Minibinder design against ribosomal protein bS20

The target was the small ribosomal subunit protein bS20 from Phycisphaerae, possibly a single domain of it.

Target sequence: MALPNNESTKKRVRQTVRRTALNRWRKLRLKTQTQTFESSLRGDDVGEATTQFRRLCRVLDKMSHTPILHRNTAARRKARMHARLKAMQEAAAA

The site was a helical stretch of the target from Lys10 to Thr36, together with Arg55. It was rich in arginine and lysine, with the hydrophobic residues Val13, Val17, Ala21, Leu22, Trp25 and Leu28 among them.

Starting design: DESDETLNYLVEAVVETGDEEKIKKKAENLPPEHRAAAIVLWSAYSVDDDEFDPKKIMKEIKKATGNMSQDEIYDRLDEIFEKMQ

The predicted pose of the binder on its target:
């Protein structure tokens, strides 16, 4: 996109680009940590999976205070991921 | 603040060129977190959501940040971009 002719419009374009980048960065962080935890569930190291679950919860909580994630969605994801970790823990103990 | 001025410089460069290699060149002498910020800004401006590849972008960010841990990269970029909300 070509730069606008006046400073007010130019300032708005800069703000839009920054906001888009921030939101994209937050989505990337959440997606990456989610994938990292999911990968740890496919392995056999329960300690690693527990560590990655705690990290995922911290990221979910942080993102729930931003526009990219509603707090109810964060709570549901934490509950679902906790259940998966618990299933892994129980399987290892058997 | 100087971090805000640096980010504005990068945003203007991204809007003016749109070219990934030119943006990397403009950021090459900045601190690692700002070099990574340039990549994120370029991707936000030039890459449609449907074409966005998280693995490719994180690979480029790791190249730009050297020995910074992934958690440090995330925290520093979040801090940099949050100042501008």
């Amino acid at each position: 996109m070509a730069l606008p002719n006046n400073e007010s419009t130019k300032k708005r374009v800069r703000q839009t680009v920054r906001r888009t980048a921030l939101n994209r960065w937050r989505k990337l962080r959440l997606k990456t940590q989610t994938q990292t935890f999911e990968s740890s569930l496919r392995g056999d190291d329960v300690g690693e999976a527990t560590t990655q679950f705690r990290r995922l919860c911290r990221v979910l909580d942080k993102m729930s205070h931003t526009p990219i994630l509603h707090r109810n969605t964060a709570a549901r994801r934490k509950a679902r991921m906790h259940a998966r970790l618990k299933a892994m823990q129980e399987a290892a103990a058997a | 603040d100087e971090s805000d001025e640096t980010l504005n410089y990068l945003v203007e460069a991204v809007v003016e060129t749109g070219d990934e290699e030119k943006i990397k060149k403009k950021a090459e002498n900045l601190p690692p977190e700002h070099r990574a910020a340039a990549i994120v800004l370029w991707s936000a401006y030039s890459v449609d959501d449907d074409e966005f590849d998280p693995k490719k972008i994180m690979k480029e960010i790791k190249k730009a940040t050297g020995n910074m841990s992934q958690d440090e990269i995330y925290d520093r970029l979040d801090e940099i971009f949050e100042k501008m909300q």

This 85-residue minibinder met the site with helices 1, 3, 4 and 5 and with loop residues, including those after helix 3. Each step changed the current lead, the best design up to that point, and was compared with it. All structures and effects came from computer prediction, not from measurement.

Step 1. Under Asp49→Glu, predicted affinity for the target held steady. In the loop after binder helix 3, Asp49 had formed a salt bridge with target Arg24, whereas the longer glutamate only grazed that arginine. Binder Leu7 and Phe52 picked up contacts with target Arg18 and Leu28, respectively, which may have offset the loss. The change was not kept.

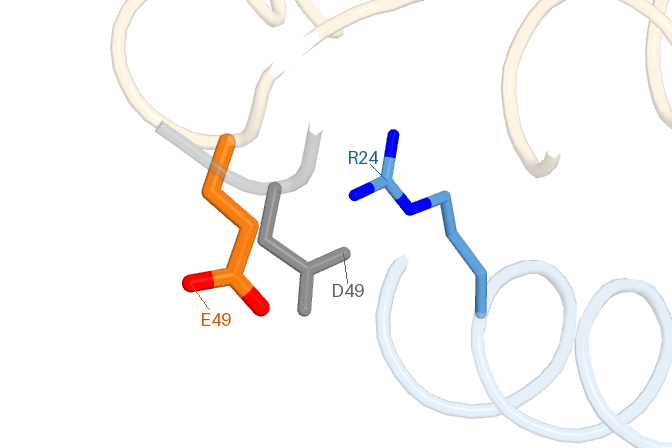
Asp49→Glu beside target Arg24, with the old side chain in gray, the new one in orange and target residues in blue. Each close-up shows one of several predicted models, with close polar atoms joined by dashes; the text goes by what most predictions agree on, which may be fewer bonds.

Step 2. With Val40→Glu, the binder was expected to bind far less tightly. Val40, in helix 3, had rested against target Ala21 and Trp25, and the variant could not be placed on the target with confidence. Burying a carboxylate against these nonpolar side chains was probably too costly, despite the site's overall positive charge. Val40 stayed.

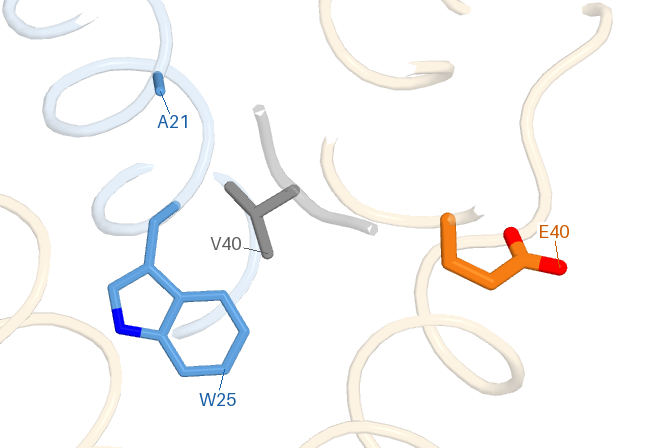
Val40→Glu near target Ala21 and Trp25, with the variant laid onto the earlier design's pose.

Step 3. Predicted binding with Lys55→Leu improved. The lysine, in binder helix 4, had made no lasting contact with the target, while leucine lay against target Lys31 and Gln35. It plausibly helped by covering the carbon portions of those side chains and removing a positive charge near Lys31. Binder Phe81 also reached target Trp25, although Glu12 lost its salt bridge to target Arg14. This variant became the current lead.

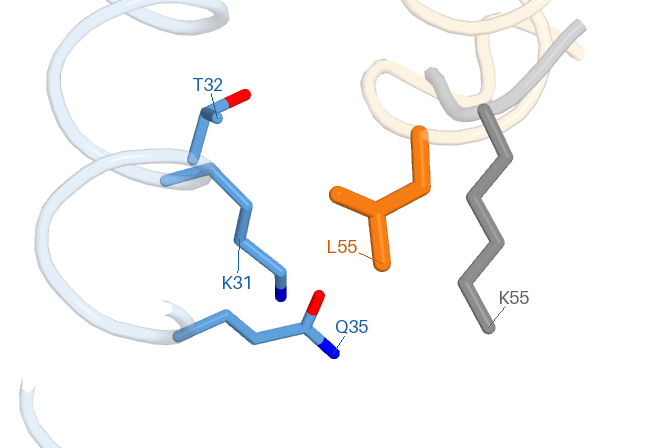
Lys55→Leu with target Lys31, Thr32 and Gln35.

Step 4. Ser43→Glu raised predicted affinity over the current lead. Ser43, in helix 3, had engaged target Arg24 only through a backbone hydrogen bond. Glutamate kept that bond, lay along the arginine and formed a salt bridge with it, so a well-placed negative charge was the likely benefit. Binder Phe52 also gained contact with target Lys27. The change was carried forward.

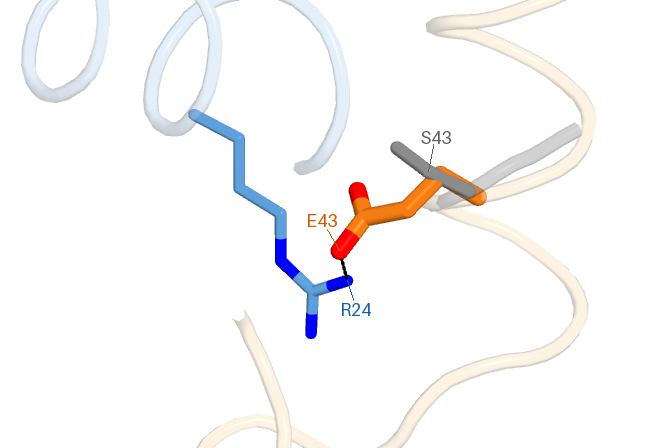
Ser43→Glu beside target Arg24.

Step 5. The Tyr45→Asn variant was predicted to bind far less avidly than the current lead. Tyr45, in helix 3, had leaned on target Val17. Asparagine still touched Val17, hydrogen-bonded to its backbone and reached target Thr20, so the local contacts did not explain the drop. Losing the large ring may have unsettled helix 1, where binder Val15 left target Arg14 and Glu16 left target Lys10. Tyr45 was retained.

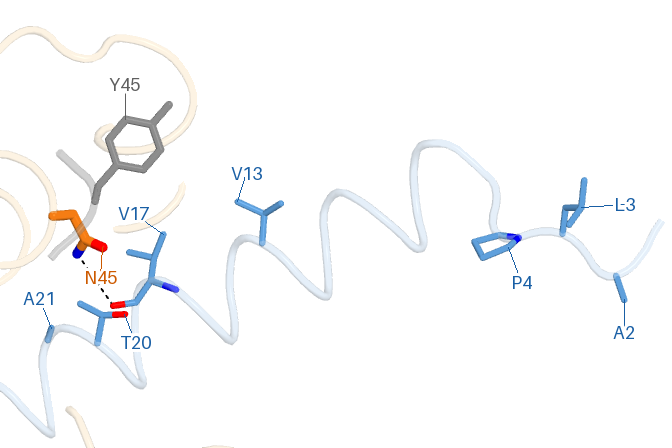
Tyr45→Asn with nearby target residues, including Val13, Val17, Thr20 and Ala21.

Step 6. Under Glu16→Phe, predicted affinity fell sharply. Glu16, in helix 1, had lain against target Lys10 and formed a salt bridge with it, but phenylalanine found no stable partner. Binder Val15 also lost target Arg14, and Val40 lost target Ala21. The charge pair seemed to help hold this end of the interface in position, and the change was dropped.

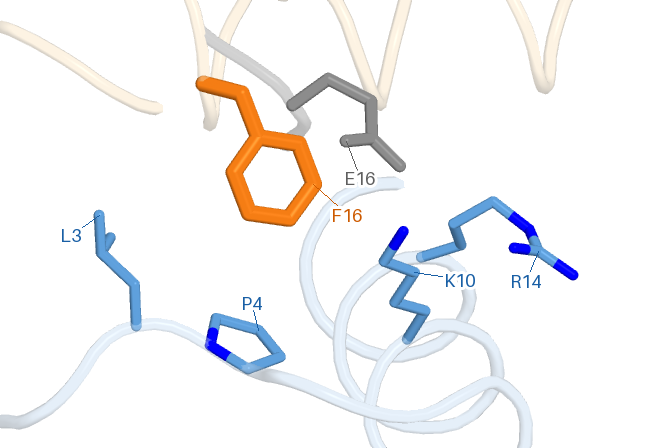
Glu16→Phe with target Leu3, Pro4, Lys10 and Arg14.

Step 7. With Tyr74→Ser and Leu77→Phe together, the binder was expected to bind much less tightly. Both helix 5 positions kept their partners: target Trp25 and Arg29 for residue 74, and Trp25 for residue 77. Binder Phe81, however, came away from Trp25. Serine may have covered too little of the indole, or phenylalanine may have crowded it, but the paired changes could not be judged separately. Neither was kept.

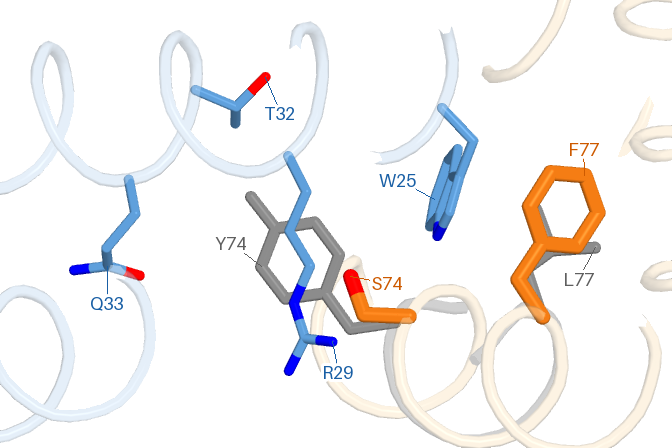
Tyr74→Ser and Leu77→Phe with target Trp25, Arg29, Thr32 and Gln33.

Step 8. Predicted binding with Asp49→Glu and Met58→Phe improved. Loop residue Glu49 now formed salt bridges with target Arg24 and Lys27, where aspartate had reached only Arg24. In helix 4, Phe58 met the same target residues as methionine, Leu28 and Thr32, perhaps covering them better with its flat ring. Binder Tyr74 also gained a hydrogen bond to Thr32. Glu49 alone had been neutral in step 1, but in an earlier design and without these salt bridges, so either change could have contributed. Both entered the current lead.

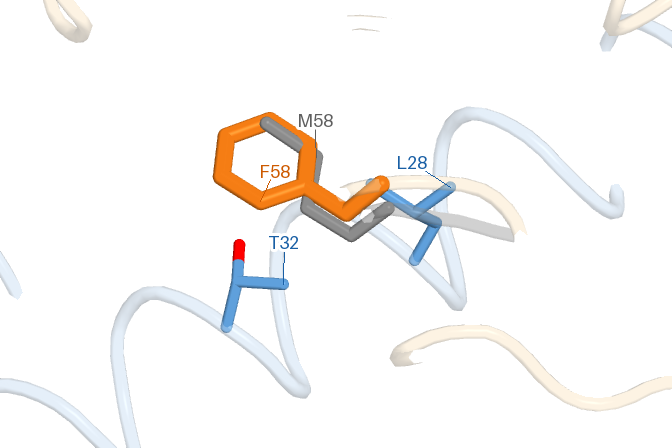
Met58→Phe with target Leu28 and Thr32.

Step 9. Glu16→Lys with Glu43→Tyr left predicted affinity far below that of the current lead. In helix 1, Lys16 had no persistent contact and put a positive charge where glutamate had paired with target Lys10. In helix 3, Tyr43 kept only the backbone hydrogen bond to target Arg24, losing the packing and the salt bridge. Removing these acids from a basic site probably caused the loss, in unknown shares. The pair was discarded.

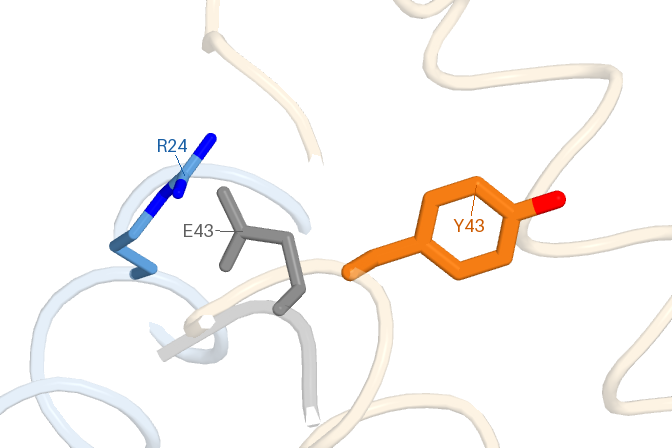
Glu43→Tyr beside target Arg24.

Step 10. The variant with Phe58→Tyr and Ile61→Leu was predicted to bind far less avidly. In helix 4, Tyr58 no longer held phenylalanine's contacts with target Leu28 and Thr32, while Leu61 settled against target Trp25, which isoleucine had only brushed. Farther away, binder Glu16 lost its salt bridge to target Lys10. The interface appeared to have shifted, though this step could not show which change was responsible. Neither was adopted.

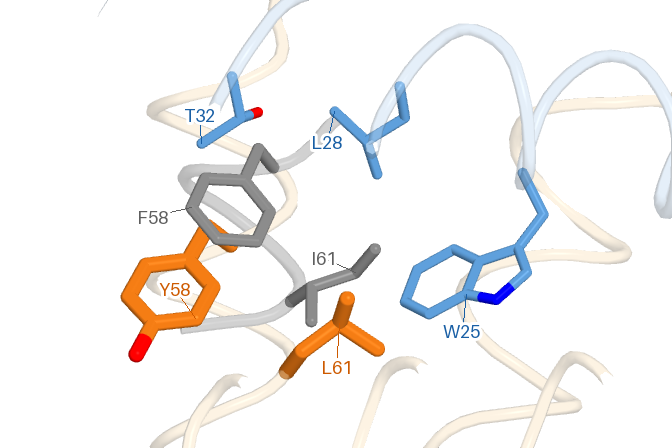
Phe58→Tyr and Ile61→Leu with target Trp25, Leu28 and Thr32.

Step 11. Under Phe52→Tyr and Asp78→Lys, predicted affinity dropped steeply, and no reliable binding arrangement emerged. Loop residue Phe52 had lain against target Arg24 and Lys27. Asp78, in helix 5, had hydrogen-bonded to target Trp25 and formed salt bridges with target Arg29 and Lys62. A lysine there would probably be repelled by those positive charges, although the added hydroxyl at position 52 could also have hurt. The current lead stood.

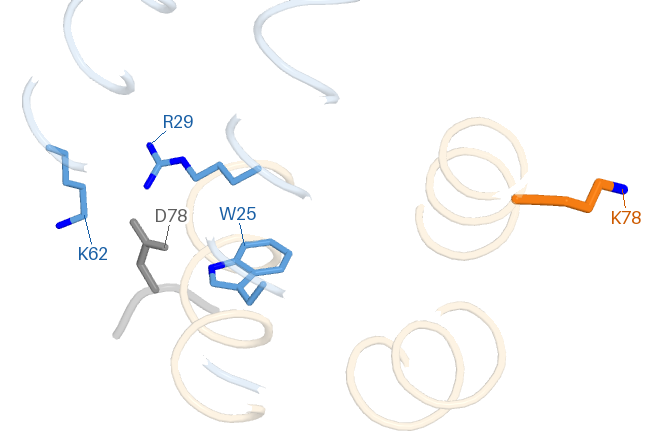
Asp78→Lys near target Trp25, Arg29 and Lys62, with the variant laid onto the earlier design's pose.

Step 12. With Phe81→Met, the binder was expected to bind far less tightly. Phe81, in helix 5, had rested on target Trp25, whereas methionine met target Ala21 and Leu22 instead. Binder Val15, Glu16 and Tyr45 also lost packing at the other end of the site. A flexible chain apparently could not replace the rigid aromatic ring beside the tryptophan, and Phe81 remained.

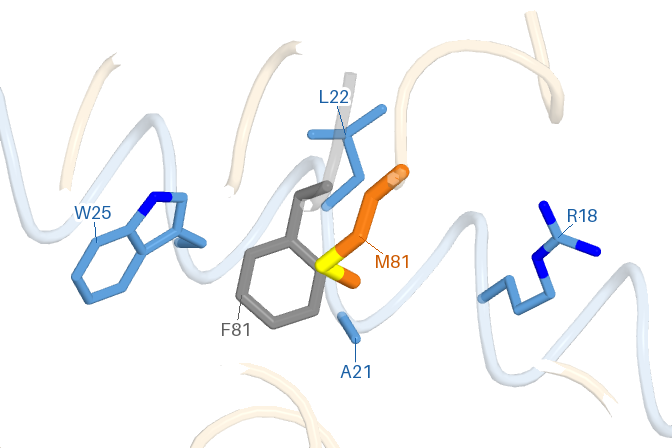
Phe81→Met with target Arg18, Ala21, Leu22 and Trp25.

Step 13. Predicted binding with Glu43→Trp and Phe58→Met worsened. Trp43, in helix 3, kept the backbone hydrogen bond and lay against target Arg24 and Leu28, but could not form the salt bridge. Met58, in helix 4, touched target Trp25 and Leu28 rather than Leu28 and Thr32. The result was consistent with a preference for an acid at 43 and a ring at 58, without isolating either. Both changes were set aside.

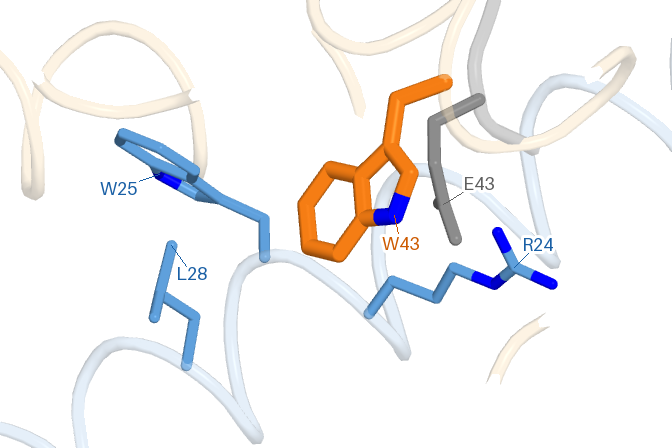
Glu43→Trp with target Arg24, Trp25 and Leu28.

Step 14. Pro54→Gln greatly diminished predicted affinity relative to the current lead. Pro54, in helix 4, had sat against target Leu28 and Lys31. Glutamine kept Leu28 and hydrogen-bonded to target Thr32 and Gln35, but the neighboring binder loop suffered: Glu49 lost its salt bridge to target Arg24, and Phe52 left target Lys27. Proline's rigidity may have held that loop in place, which the new hydrogen bonds could not make up for. Pro54 was kept.

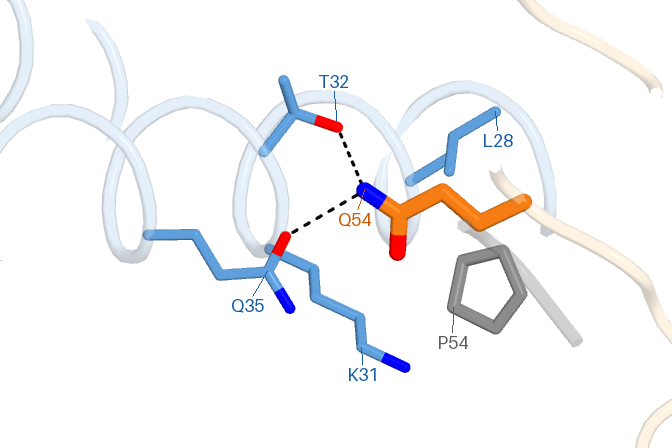
Pro54→Gln with target Leu28, Lys31, Thr32 and Gln35.

Step 15. The variant with Tyr74→Leu and Asp78→Ser was predicted to bind more avidly than the current lead. In helix 5, Leu74 still lay against target Trp25 and Arg29 but lacked tyrosine's hydrogen bond to target Thr32, which binder Gln70 now touched. Ser78 hydrogen-bonded to Trp25 and Arg29, giving up aspartate's salt bridges to Arg29 and target Lys62. The contacts did not readily explain the gain, though smaller side chains may have let the helix sit more comfortably. Both changes were carried forward, with neither credited alone.

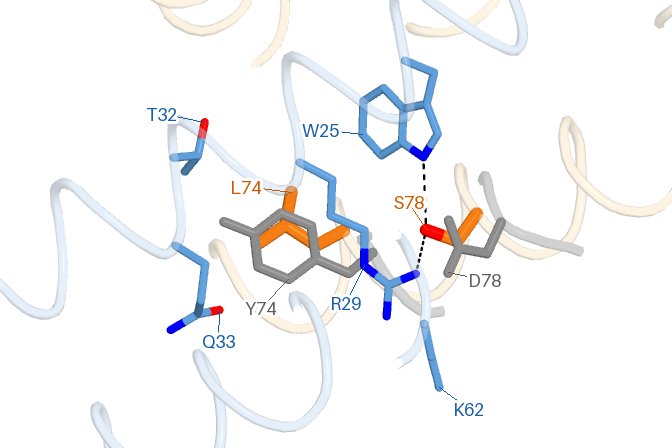
Tyr74→Leu and Asp78→Ser with target Trp25, Arg29, Thr32, Gln33 and Lys62.

Step 16. Under Leu41→Gln, predicted affinity went down. At this helix 3 position, both side chains only skimmed target Val17 and Ala21, so direct contacts offered little explanation. Elsewhere, binder Phe81 took over contact with target Leu22 from Met84. A polar amide may have suited the nonpolar surroundings less well or weakened the binder's own packing. Leu41 stayed.

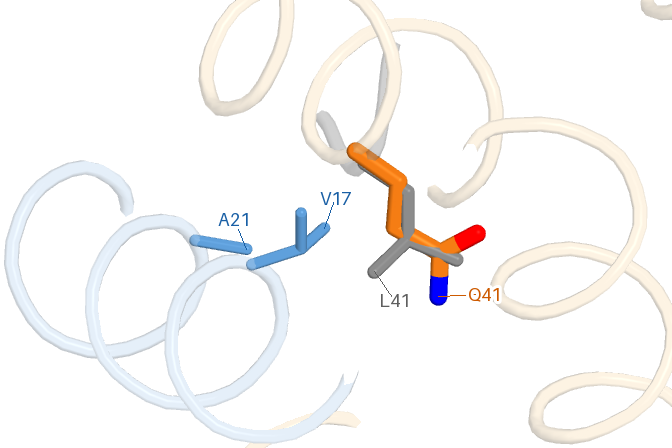
Leu41→Gln near target Val17 and Ala21.

Step 17. With Phe58→Trp, the binder was expected to bind about as tightly as before. The larger ring in helix 4 met the same target residues, Leu28 and Thr32. There seemed to be room for extra bulk but no reward for it, and the current lead was unchanged.

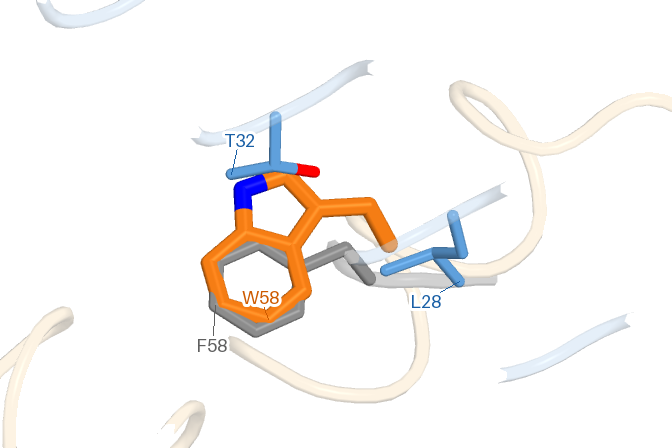
Phe58→Trp with target Leu28 and Thr32.

Step 18. Predicted binding with Phe58→Tyr held. Tyrosine also rested on target Leu28 and Thr32, and its hydroxyl appeared to be tolerated. This suggested that the large loss in step 10 came from Ile61→Leu or from the combination, although helix 5 had changed since then. Phe58 was retained.

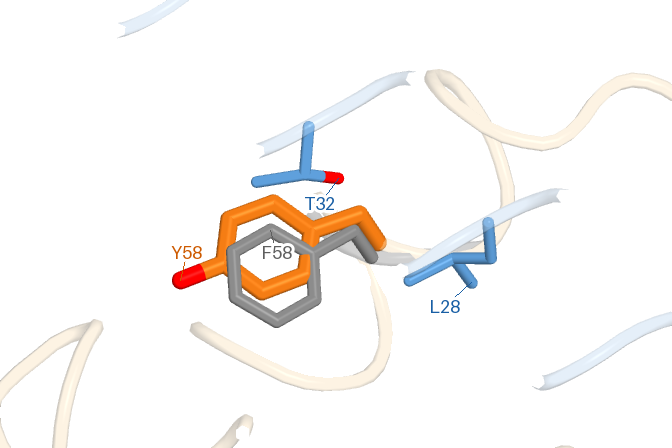
Phe58→Tyr with target Leu28 and Thr32.

The best design overall came from step 15 and carried Ser43→Glu, Asp49→Glu, Lys55→Leu, Met58→Phe, Tyr74→Leu and Asp78→Ser. It was predicted to bind far better than the starting design, with a confidently modelled interface.

Final design: DESDETLNYLVEAVVETGDEEKIKKKAENLPPEHRAAAIVLWEAYSVDEDEFDPLKIFKEIKKATGNMSQDEILDRLSEIFEKMQ

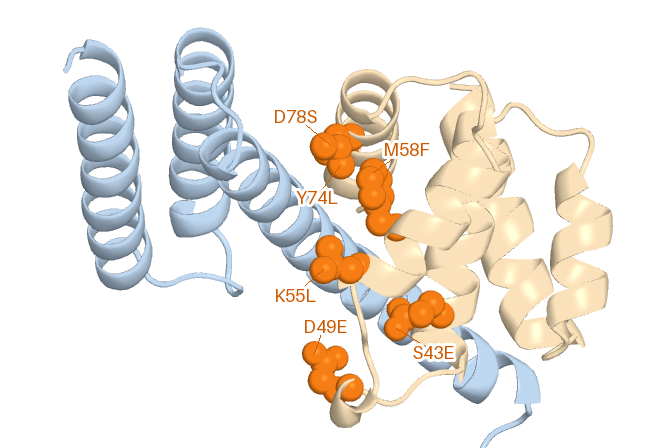
The whole final complex, with the target in pale blue, the binder in pale orange and side chains that differ from the start as orange spheres.

For this target, the predictions favored a nonpolar center flanked by well-placed acids. At the center, binder Val40 covered target Ala21, while Leu74, Leu77 and Phe81 gathered around target Trp25, with an aromatic ring preferred to methionine at 81. Binder Tyr45 supplied a large ring against target Val13 and Val17, and leucine was preferred to glutamine at 41. In helix 4, the predictions favored proline at 54, leucine at 55 against target Lys31 and Gln35, and an aromatic residue at 58 over target Leu28 and Thr32, where phenylalanine, tyrosine and tryptophan fared alike.

The favored acids faced specific target residues: binder Glu16 paired with Lys10, Glu43 with Arg24, and Glu49 with Arg24 and Lys27. Not every salt bridge was needed, since a small hydrogen-bonding serine served at binder position 78 when accompanied by Leu74.

The predictions argued against a charge at binder position 40, against trading Tyr45 or Pro54 for polar amides even when new hydrogen bonds formed, and against giving up the acids at 16 and 43. Lysine at 16 or 78, serine at 74, phenylalanine at 77, tyrosine at 52 and leucine at 61 also called for caution, though each was tested only alongside another change.